Target, a DUF4189 domain-containing protein from Rhodospirillales: MKWFLGPLLALQVAQSDGLTPAVTLSQEAWAGYQFYLLSMGSGTGTFAVSPDGRGWGFSYCATGNCGGDNRELALAKCKERAQFDCIVFALNDRVQVQYSVQ

Starting design, a 91-residue minibinder: QREQFEEARRIFRPGSPLGRRLRRFIRRRGLSEDTQFRIFKLVLEVHMRIMEGMGISPTQEPSPEAEREIDRRVRRETAEERERIVREERQ

Backbone model:
């Protein structure tokens, strides 16, 4: 019994055009993105995913002045988790790619 | 589906009552990011189950009264497991 079984926006998002990279997020990665949004709040941040949509990582600054490069950190954390080079999924709360959720 | 997506976004937006409570709980305890994520997933899962049991569609915005009831049930039903997760971190 799996409450994460919202398998099912995939068909609609898959009909989006191919002008930007498309990624299919695992349920875990999608939950990770929601957690990132909660953690970041009104601040700044970057959420990264692996191309297969299973690995993820993020870095954020809730105050807006944390002395780091959120993009570089998010990509590095995602790569460590996924063992793959990652791409930027979102900058702050703005998604940069087409996506669906398994 | 899209509806579950939209509901999770609404529930855990930074300004929501549940979002603020969860953020406060996690931050005050100094938990690792992995442990915070485990608690987040637990709360999300229980929240969605309670809404389903109350017959509230993911596309419906609950009334303020319904939101209070959902929050009460989530707090009650996650309390034991949240404590277990925190204890595991401290070991």
């Amino acid at each position: 019994m799996k409450w994460f079984l919202g398998p099912l926006l995939a068909l609609q998002v898959a009909q989006s055009d191919g002008l930007t990279p498309a990624v299919t997020l695992s349920q875990e990665a999608w939950a990770g993105y929601q957690f990132y949004l909660l953690s970041m709040g009104s601040g700044t941040g970057t959420f990264a995913v692996s191309p297969d949509g299973r690995g993820w990582g993020f870095s954020y600054c809730a105050t807006g002045n944390c002395g780091g490069d959120n993009r570089e950190l998010a990509l590095a954390k995602c790569k460590e988790r996924a063992q793959f080079d990652c791409i930027v999924f979102a900058l702050n709360d703005r998604v940069q790619v087409q996506y669906s959720v398994q | 589906q899209r509806e579950q997506f939209e509901e999770a976004r609404r529930i855990f937006r930074p300004g929501s009552p549940l979002g603020r409570r969860l953020r406060r709980f996690i931050r005050r305890r100094g938990l690792s990011e992995d442990t915070q994520f485990r608690i987040f997933k637990l709360v999300l899962e229980v929240h969605m189950r309670i809404m389903e049991g109350m017959g509230i569609s993911p596309t419906q915005e609950p009334s303020p009264e319904a939101e209070r009831e959902i929050d009460r049930r989530v707090r009650r039903e996650t309390a034991e497991e949240r404590e277990r997760i925190v204890r595991e971190e401290r070991q």

The site centers on a target helix that presents W30, Q34, F35 and L38, with W56 and F58 on nearby strands. The binder lays its third helix against this largely hydrophobic surface and forms salt bridges with target E28 and K77. Every structure here is modeled, and every outcome is a prediction rather than a measurement. The starting design serves as the current lead until another outranks it.

What happens when Q1→L, F40→Y and L44→I are made together? Binder Q1 has no steady contact, F40 rests against target Q34, F35 and L38, and L44 meets target W30.

Result: The predicted effect is negative. L1 reaches target Q27, but Y40 loses Q34 and I44 loses W30 as the binder shifts. Weaker packing along the target helix is a plausible cause, though no single mutation can be blamed.

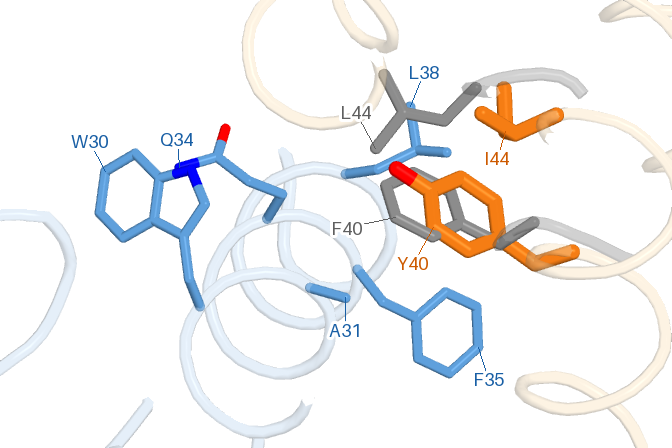
F40→Y and L44→I near target W30, Q34, F35 and L38, with old side chains gray, new ones orange and target residues blue. These views use one predicted model apiece and draw its polar contacts as dashes; a bond that most other predictions lack is treated as absent in the text.

Can the binder's second helix take a smaller side chain, L22→V, where leucine touches target L38?

Result: The predicted effect is neutral, and the lead stays. V22 still reaches L38 in a shifted pose, suggesting that either aliphatic side chain can supply this contact.

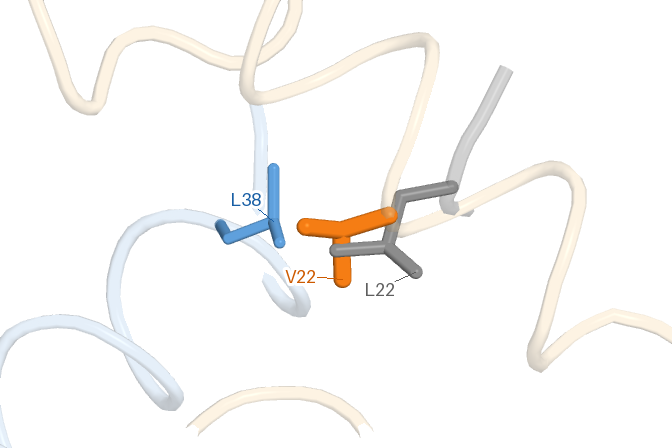
L22→V beside target L38.

Binder Q36 lies against target F35. How does an aromatic ring fare there, with Q36→Y?

Result: It is strongly disfavored by the calculation, which no longer places the binder with confidence. Pairing two rings sounds attractive, but tyrosine may be too bulky for the space beside F35.

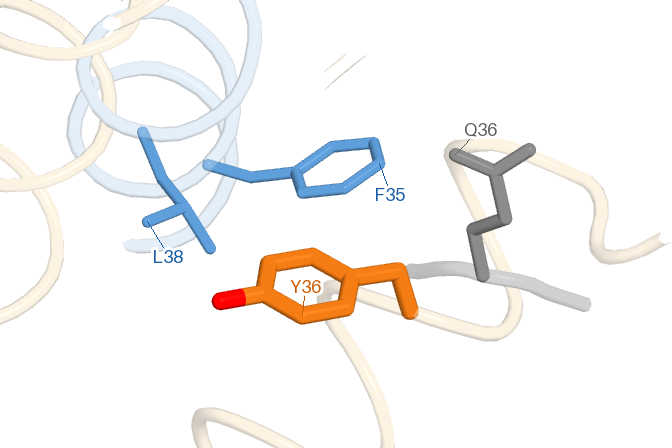
Q36→Y, overlaid on the earlier pose, near target F35 and L38.

What does F40→Y do alone? It adds just a hydroxyl to the ring that contacts target Q34, F35 and L38.

Result: The predicted effect is strongly negative. Y40 keeps F35 and L38 but loses Q34, and the shifted binder gives up its A8, P14 and L22 contacts. A hydroxyl needs room and a hydrogen-bond partner, and this spot may offer neither.

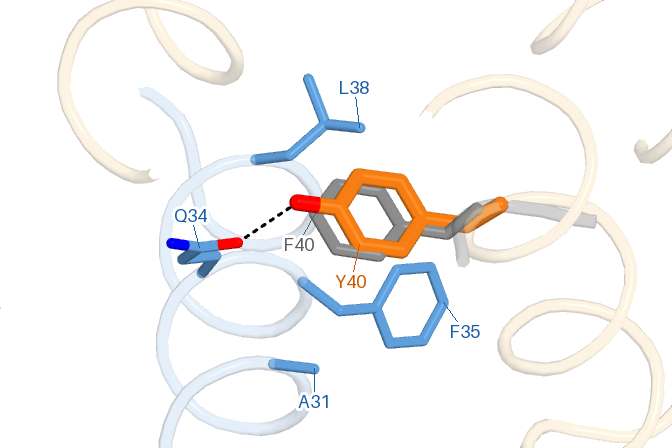
F40→Y among target A31, Q34, F35 and L38.

How about R9→Q, Q36→E and F37→Y together? Binder R9 grazes target Q34, Q36 touches F35, and F37 nestles among target E28, A31, G32, F35 and W56.

Result: This design is heavily disfavored by the calculation. The pose moves, Q9 brushes Q34 and L37, E36 stays on F35, and Y37 loses E28. Adding a charge and a hydroxyl around F35 could be costly, but their effects cannot be separated.

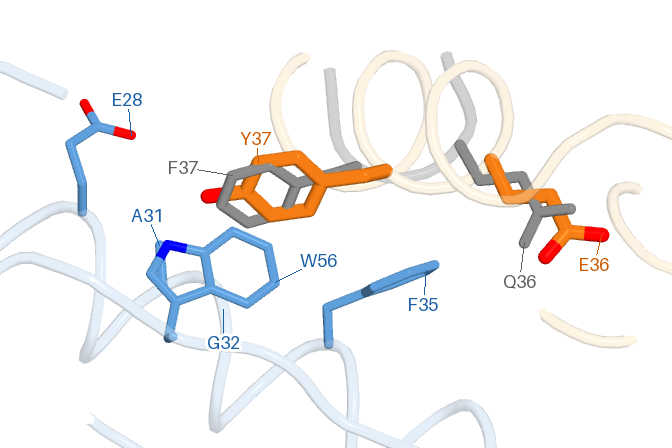
F37→Y and Q36→E near target E28, A31, G32, F35 and W56.

What follows from combining Q4→R, E33→D and F40→L? Binder Q4 skims target W30, E33 touches target F35 and F58 while pairing with K77, and F40 covers Q34, F35 and L38.

Result: The predicted effect is sharply negative, with no reliable pose. Two interface side chains shrink at once, which may matter, but this design cannot say which mutation is responsible.

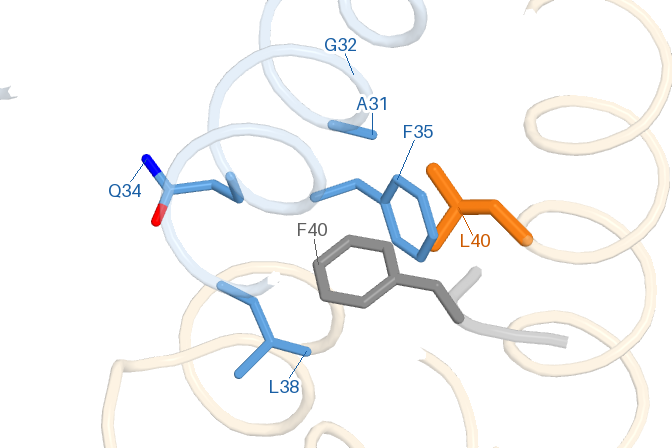
F40→L near target A31, G32, Q34, F35 and L38.

Glycine 19, in the binder's second helix, makes only glancing contact with target L38. What does G19→S bring?

Result: The mutation is favored by the calculation, and this design becomes the current lead. S19 itself still only grazes L38, but the pose changes. Binder R10 now touches target L37 and pairs with D93, and I11 reaches W30, while A8 leaves W30 and E33 loses its salt bridge to K77. Serine may act indirectly, by restricting a backbone that glycine left flexible.

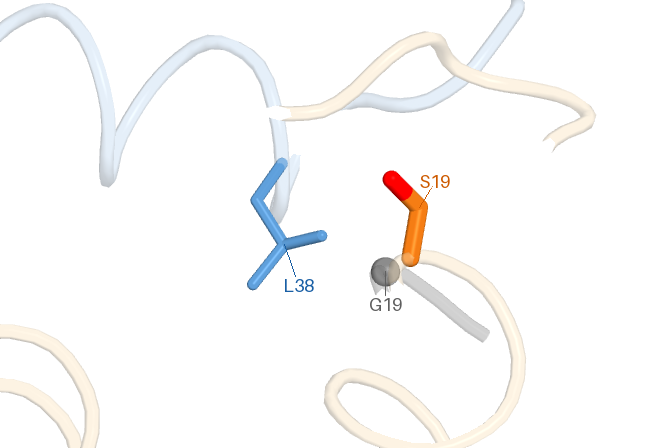
G19→S beside target L38.

Binder K41 forms a salt bridge with target E28. Is K41→R, which keeps the charge, an equivalent?

Result: The calculation strongly disfavors it. The salt bridge survives, but binder I11 loses target W30 and Q34, and binder L44 loses W30. Arginine's larger tip may disturb the nearby fit, so matching the charge appears insufficient.

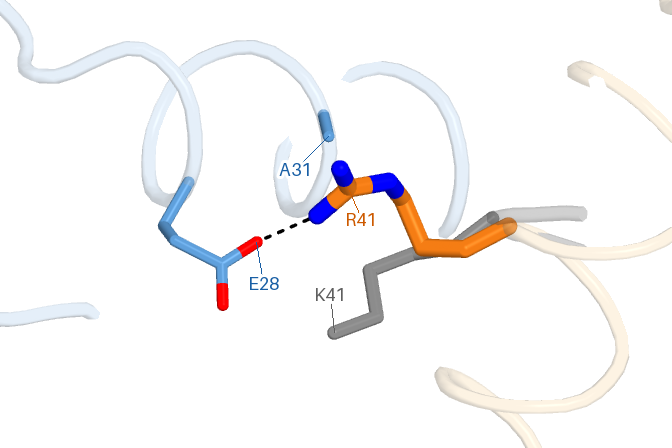
K41→R near target E28 and A31.

In the current lead, binder E33 only brushes target F35 and F58. Does shortening it by one carbon, E33→D, matter?

Result: The predicted effect is strongly negative, and no dependable pose emerges. Such light contacts do not explain this well. Aspartate's shorter reach and poorer fit in helices are both possible reasons.

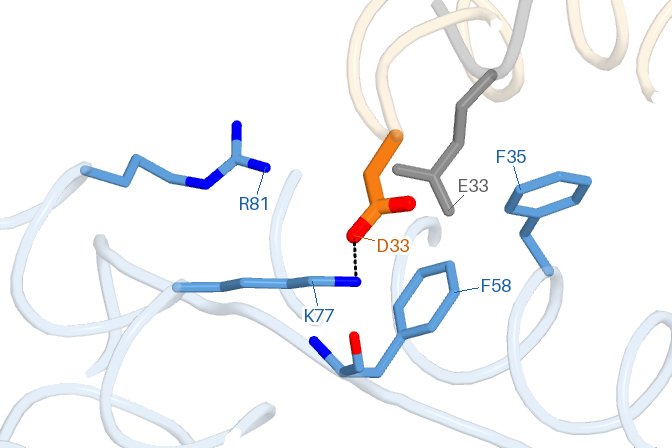
E33→D near target F35, F58, K77 and R81.

What about F40→L alone, keeping a hydrophobic side chain against target Q34, F35 and L38?

Result: Leucine is strongly disfavored by the calculation, leaving the binder's placement uncertain. Since tyrosine also fares badly, the site probably needs both the broad, flat shape of phenylalanine and its nonpolar edge.

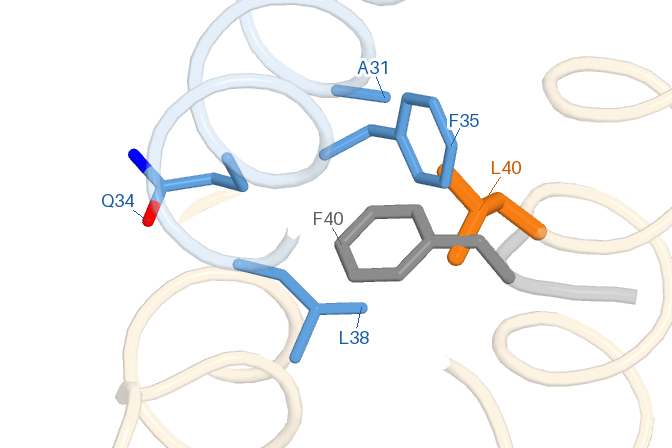
F40→L among target A31, Q34, F35 and L38.

Binder L44 sits against target W30 and A31. What if it turns polar, through L44→Q?

Result: The calculation shows no real preference, so leucine stays. Q44 just brushes A31 and binder I11 leaves W30, while binder E33 regains target F35, F58 and its salt bridge to K77. These changes may offset one another.

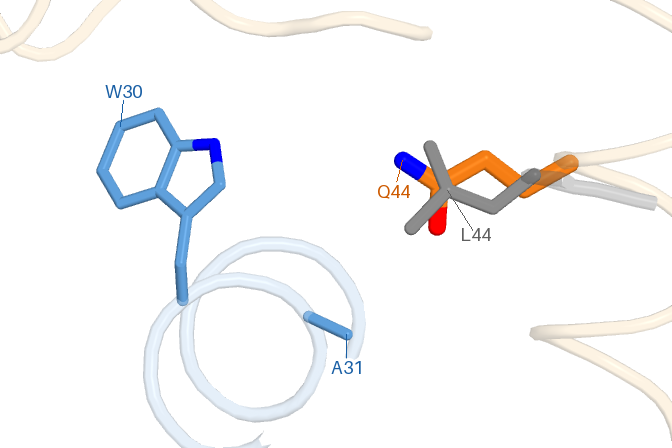
L44→Q near target W30 and A31.

Q4, in the binder's first helix, now has no steady target contact. What does a positive charge do there, with Q4→R?

Result: The predicted effect is negative. R4 finds no steady partner either, and the pose shifts, taking binder R10 off target L37 and D93 and I11 off W30. The cost seems to come through the placement of this helix.

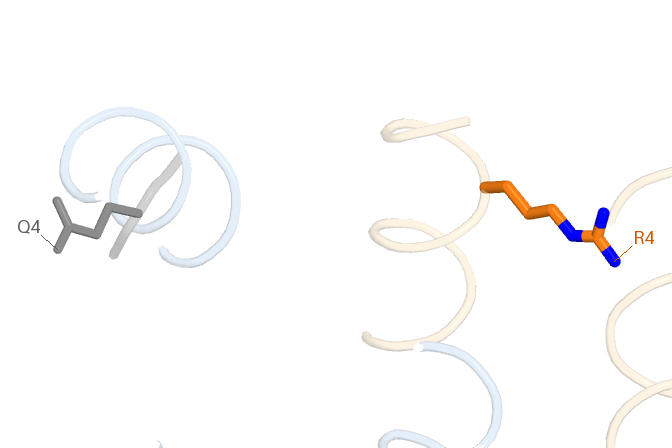
Q4→R, with the old binder overlaid on the new pose.

Would Q4→N, a shorter amide at the same noncontacting position, behave differently?

Result: It is disfavored by the calculation, this time strongly. N4 makes no steady contact, and the same R10 and I11 contacts disappear. Both replacements may unsettle the first helix, and asparagine's low helix propensity could add to the penalty.

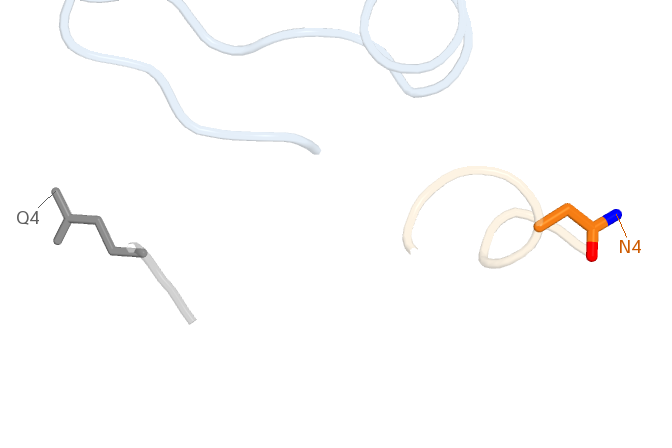
Q4→N, with the old binder overlaid on the new pose.

Binder F5 touched target W30 and Y99, among others, at the start, but has no steady contact in the current lead. What comes of F5→E?

Result: The predicted effect is positive, and this design takes over as the current lead. E5 has no steady contact either, and the one gain is binder E33 settling onto target F35. The contacts explain little, though glutamate may suit the start of a helix better than an idle hydrophobic ring.

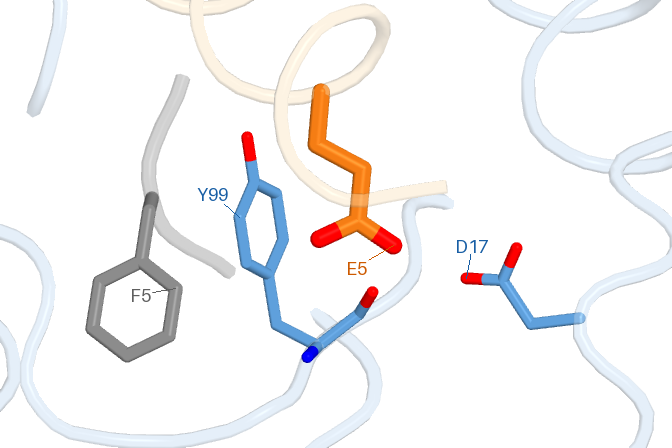
F5→E near target D17 and Y99, with the old binder overlaid on the new pose.

Binder R27 lies in a loop without a steady target partner. What changes with R27→K?

Result: The predicted effect is negligible, and the mutation is not kept. In a shifted pose, K27 hydrogen-bonds to target S39 and Y60, and binder R23 to the backbone of S39. Exposed hydrogen bonds often add little, probably because they only replace bonds to water.

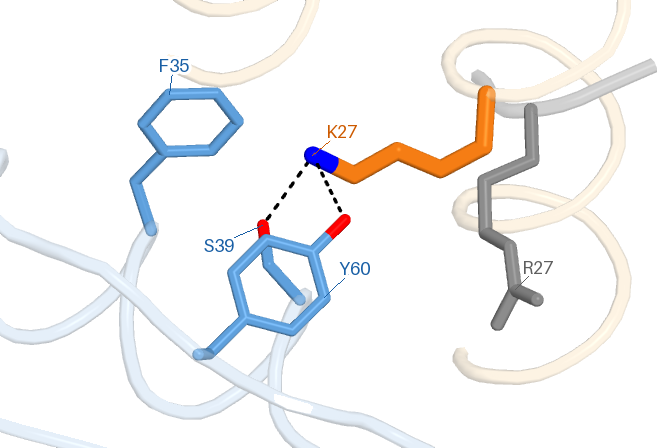
R27→K near target F35, S39 and Y60.

In another binder loop, P58 rests on target L8. How does P58→R compare?

Result: It is neither favored nor disfavored by the calculation, so proline remains. R58 merely skims target Q27. Hydrogen bonds appear from binder A8 to target Y99 and from R10 to target G41, while binder R23 loses L38. The L8 contact at this position seems dispensable.

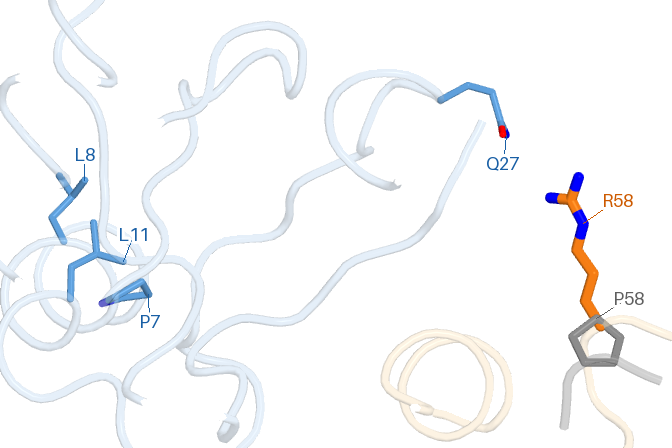
P58→R near target P7, L8, L11 and Q27.

What do A8→V, E45→R and Q60→E achieve together? Binder A8 and Q60 have no steady contacts, while E45 touches target F4.

Result: The calculation favors this design, which becomes the current lead with all three mutations. V8 packs against target W30, whereas R45 and E60 have no steady partners. The pose shifts, so that binder I11 leaves W30 and Q34, and binder E5 and R9 hydrogen-bond to the backbone of target V95 and D93, respectively. Valine's added bulk against the tryptophan is a plausible contributor, but it is not tested alone.

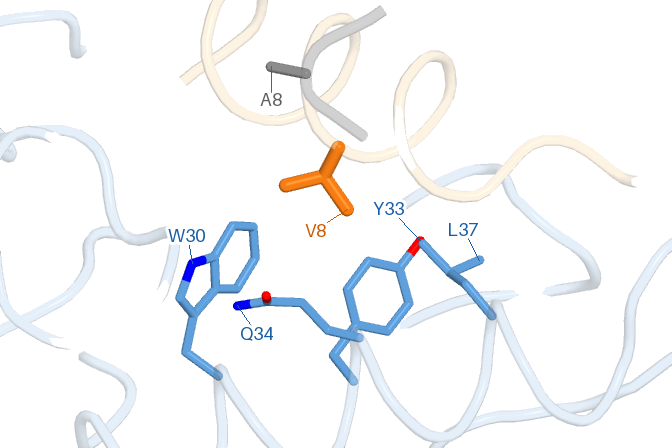
A8→V near target W30, Y33, Q34 and L37, with the old binder overlaid on the new pose.

Binder R45 holds no steady contact with the target. Does a hydrophobic replacement, R45→L, make a difference?

Result: The predicted effect is neutral, and arginine is retained. L45 finds no steady contact either, suggesting that the previous gain does not depend on a positive charge here.

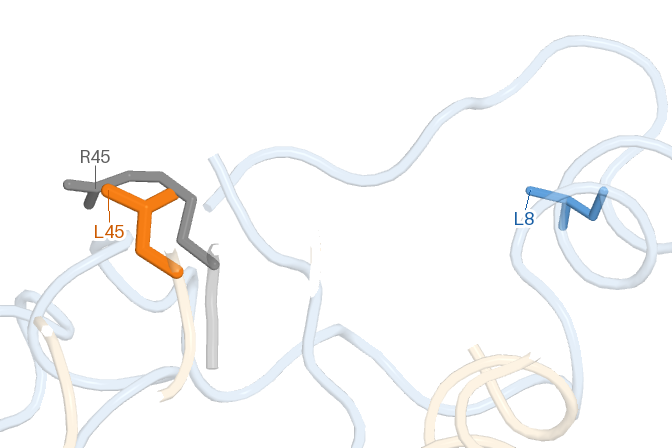
R45→L near target L8.

The best design overall carries F5→E, A8→V, G19→S, E45→R and Q60→E. Its modeled interface is confident, and the calculation strongly favors it over the start.

Final design: QREQEEEVRRIFRPGSPLSRRLRRFIRRRGLSEDTQFRIFKLVLRVHMRIMEGMGISPTEEPSPEAEREIDRRVRRETAEERERIVREERQ

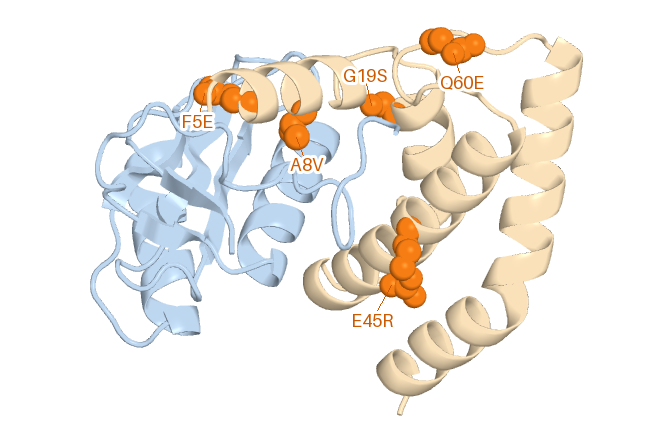
The final complex, with the target pale blue, the binder pale orange and the side chains that differ from the start as orange spheres.

For this target, the predictions favor a closely fitted nonpolar core around F35. Binder F40 covers target Q34, F35 and L38, and neither tyrosine nor leucine can stand in for it. Binder F37 lies over target A31, G32, F35 and W56, although its only replacement came with other mutations. Beside them, position 36 prefers glutamine to bulky tyrosine, and position 22 accepts leucine or valine against target L38.

Around that core, the predictions favor particular charged side chains: glutamate at binder 33, paired with target K77, and lysine at 41, paired with target E28. Binder D34 adds a salt bridge to target R81. In the first two helices, the preferred design has Q4 and V8 against target W30, glutamate at 5 by target V95, and serine at 19. Binder positions 27, 44, 45 and 58 appear more tolerant. The changes to avoid, by these predictions, are replacing Q4 with arginine or asparagine and making seemingly conservative swaps at 33, 40 and 41, where shape and length appear to matter as much as chemical class.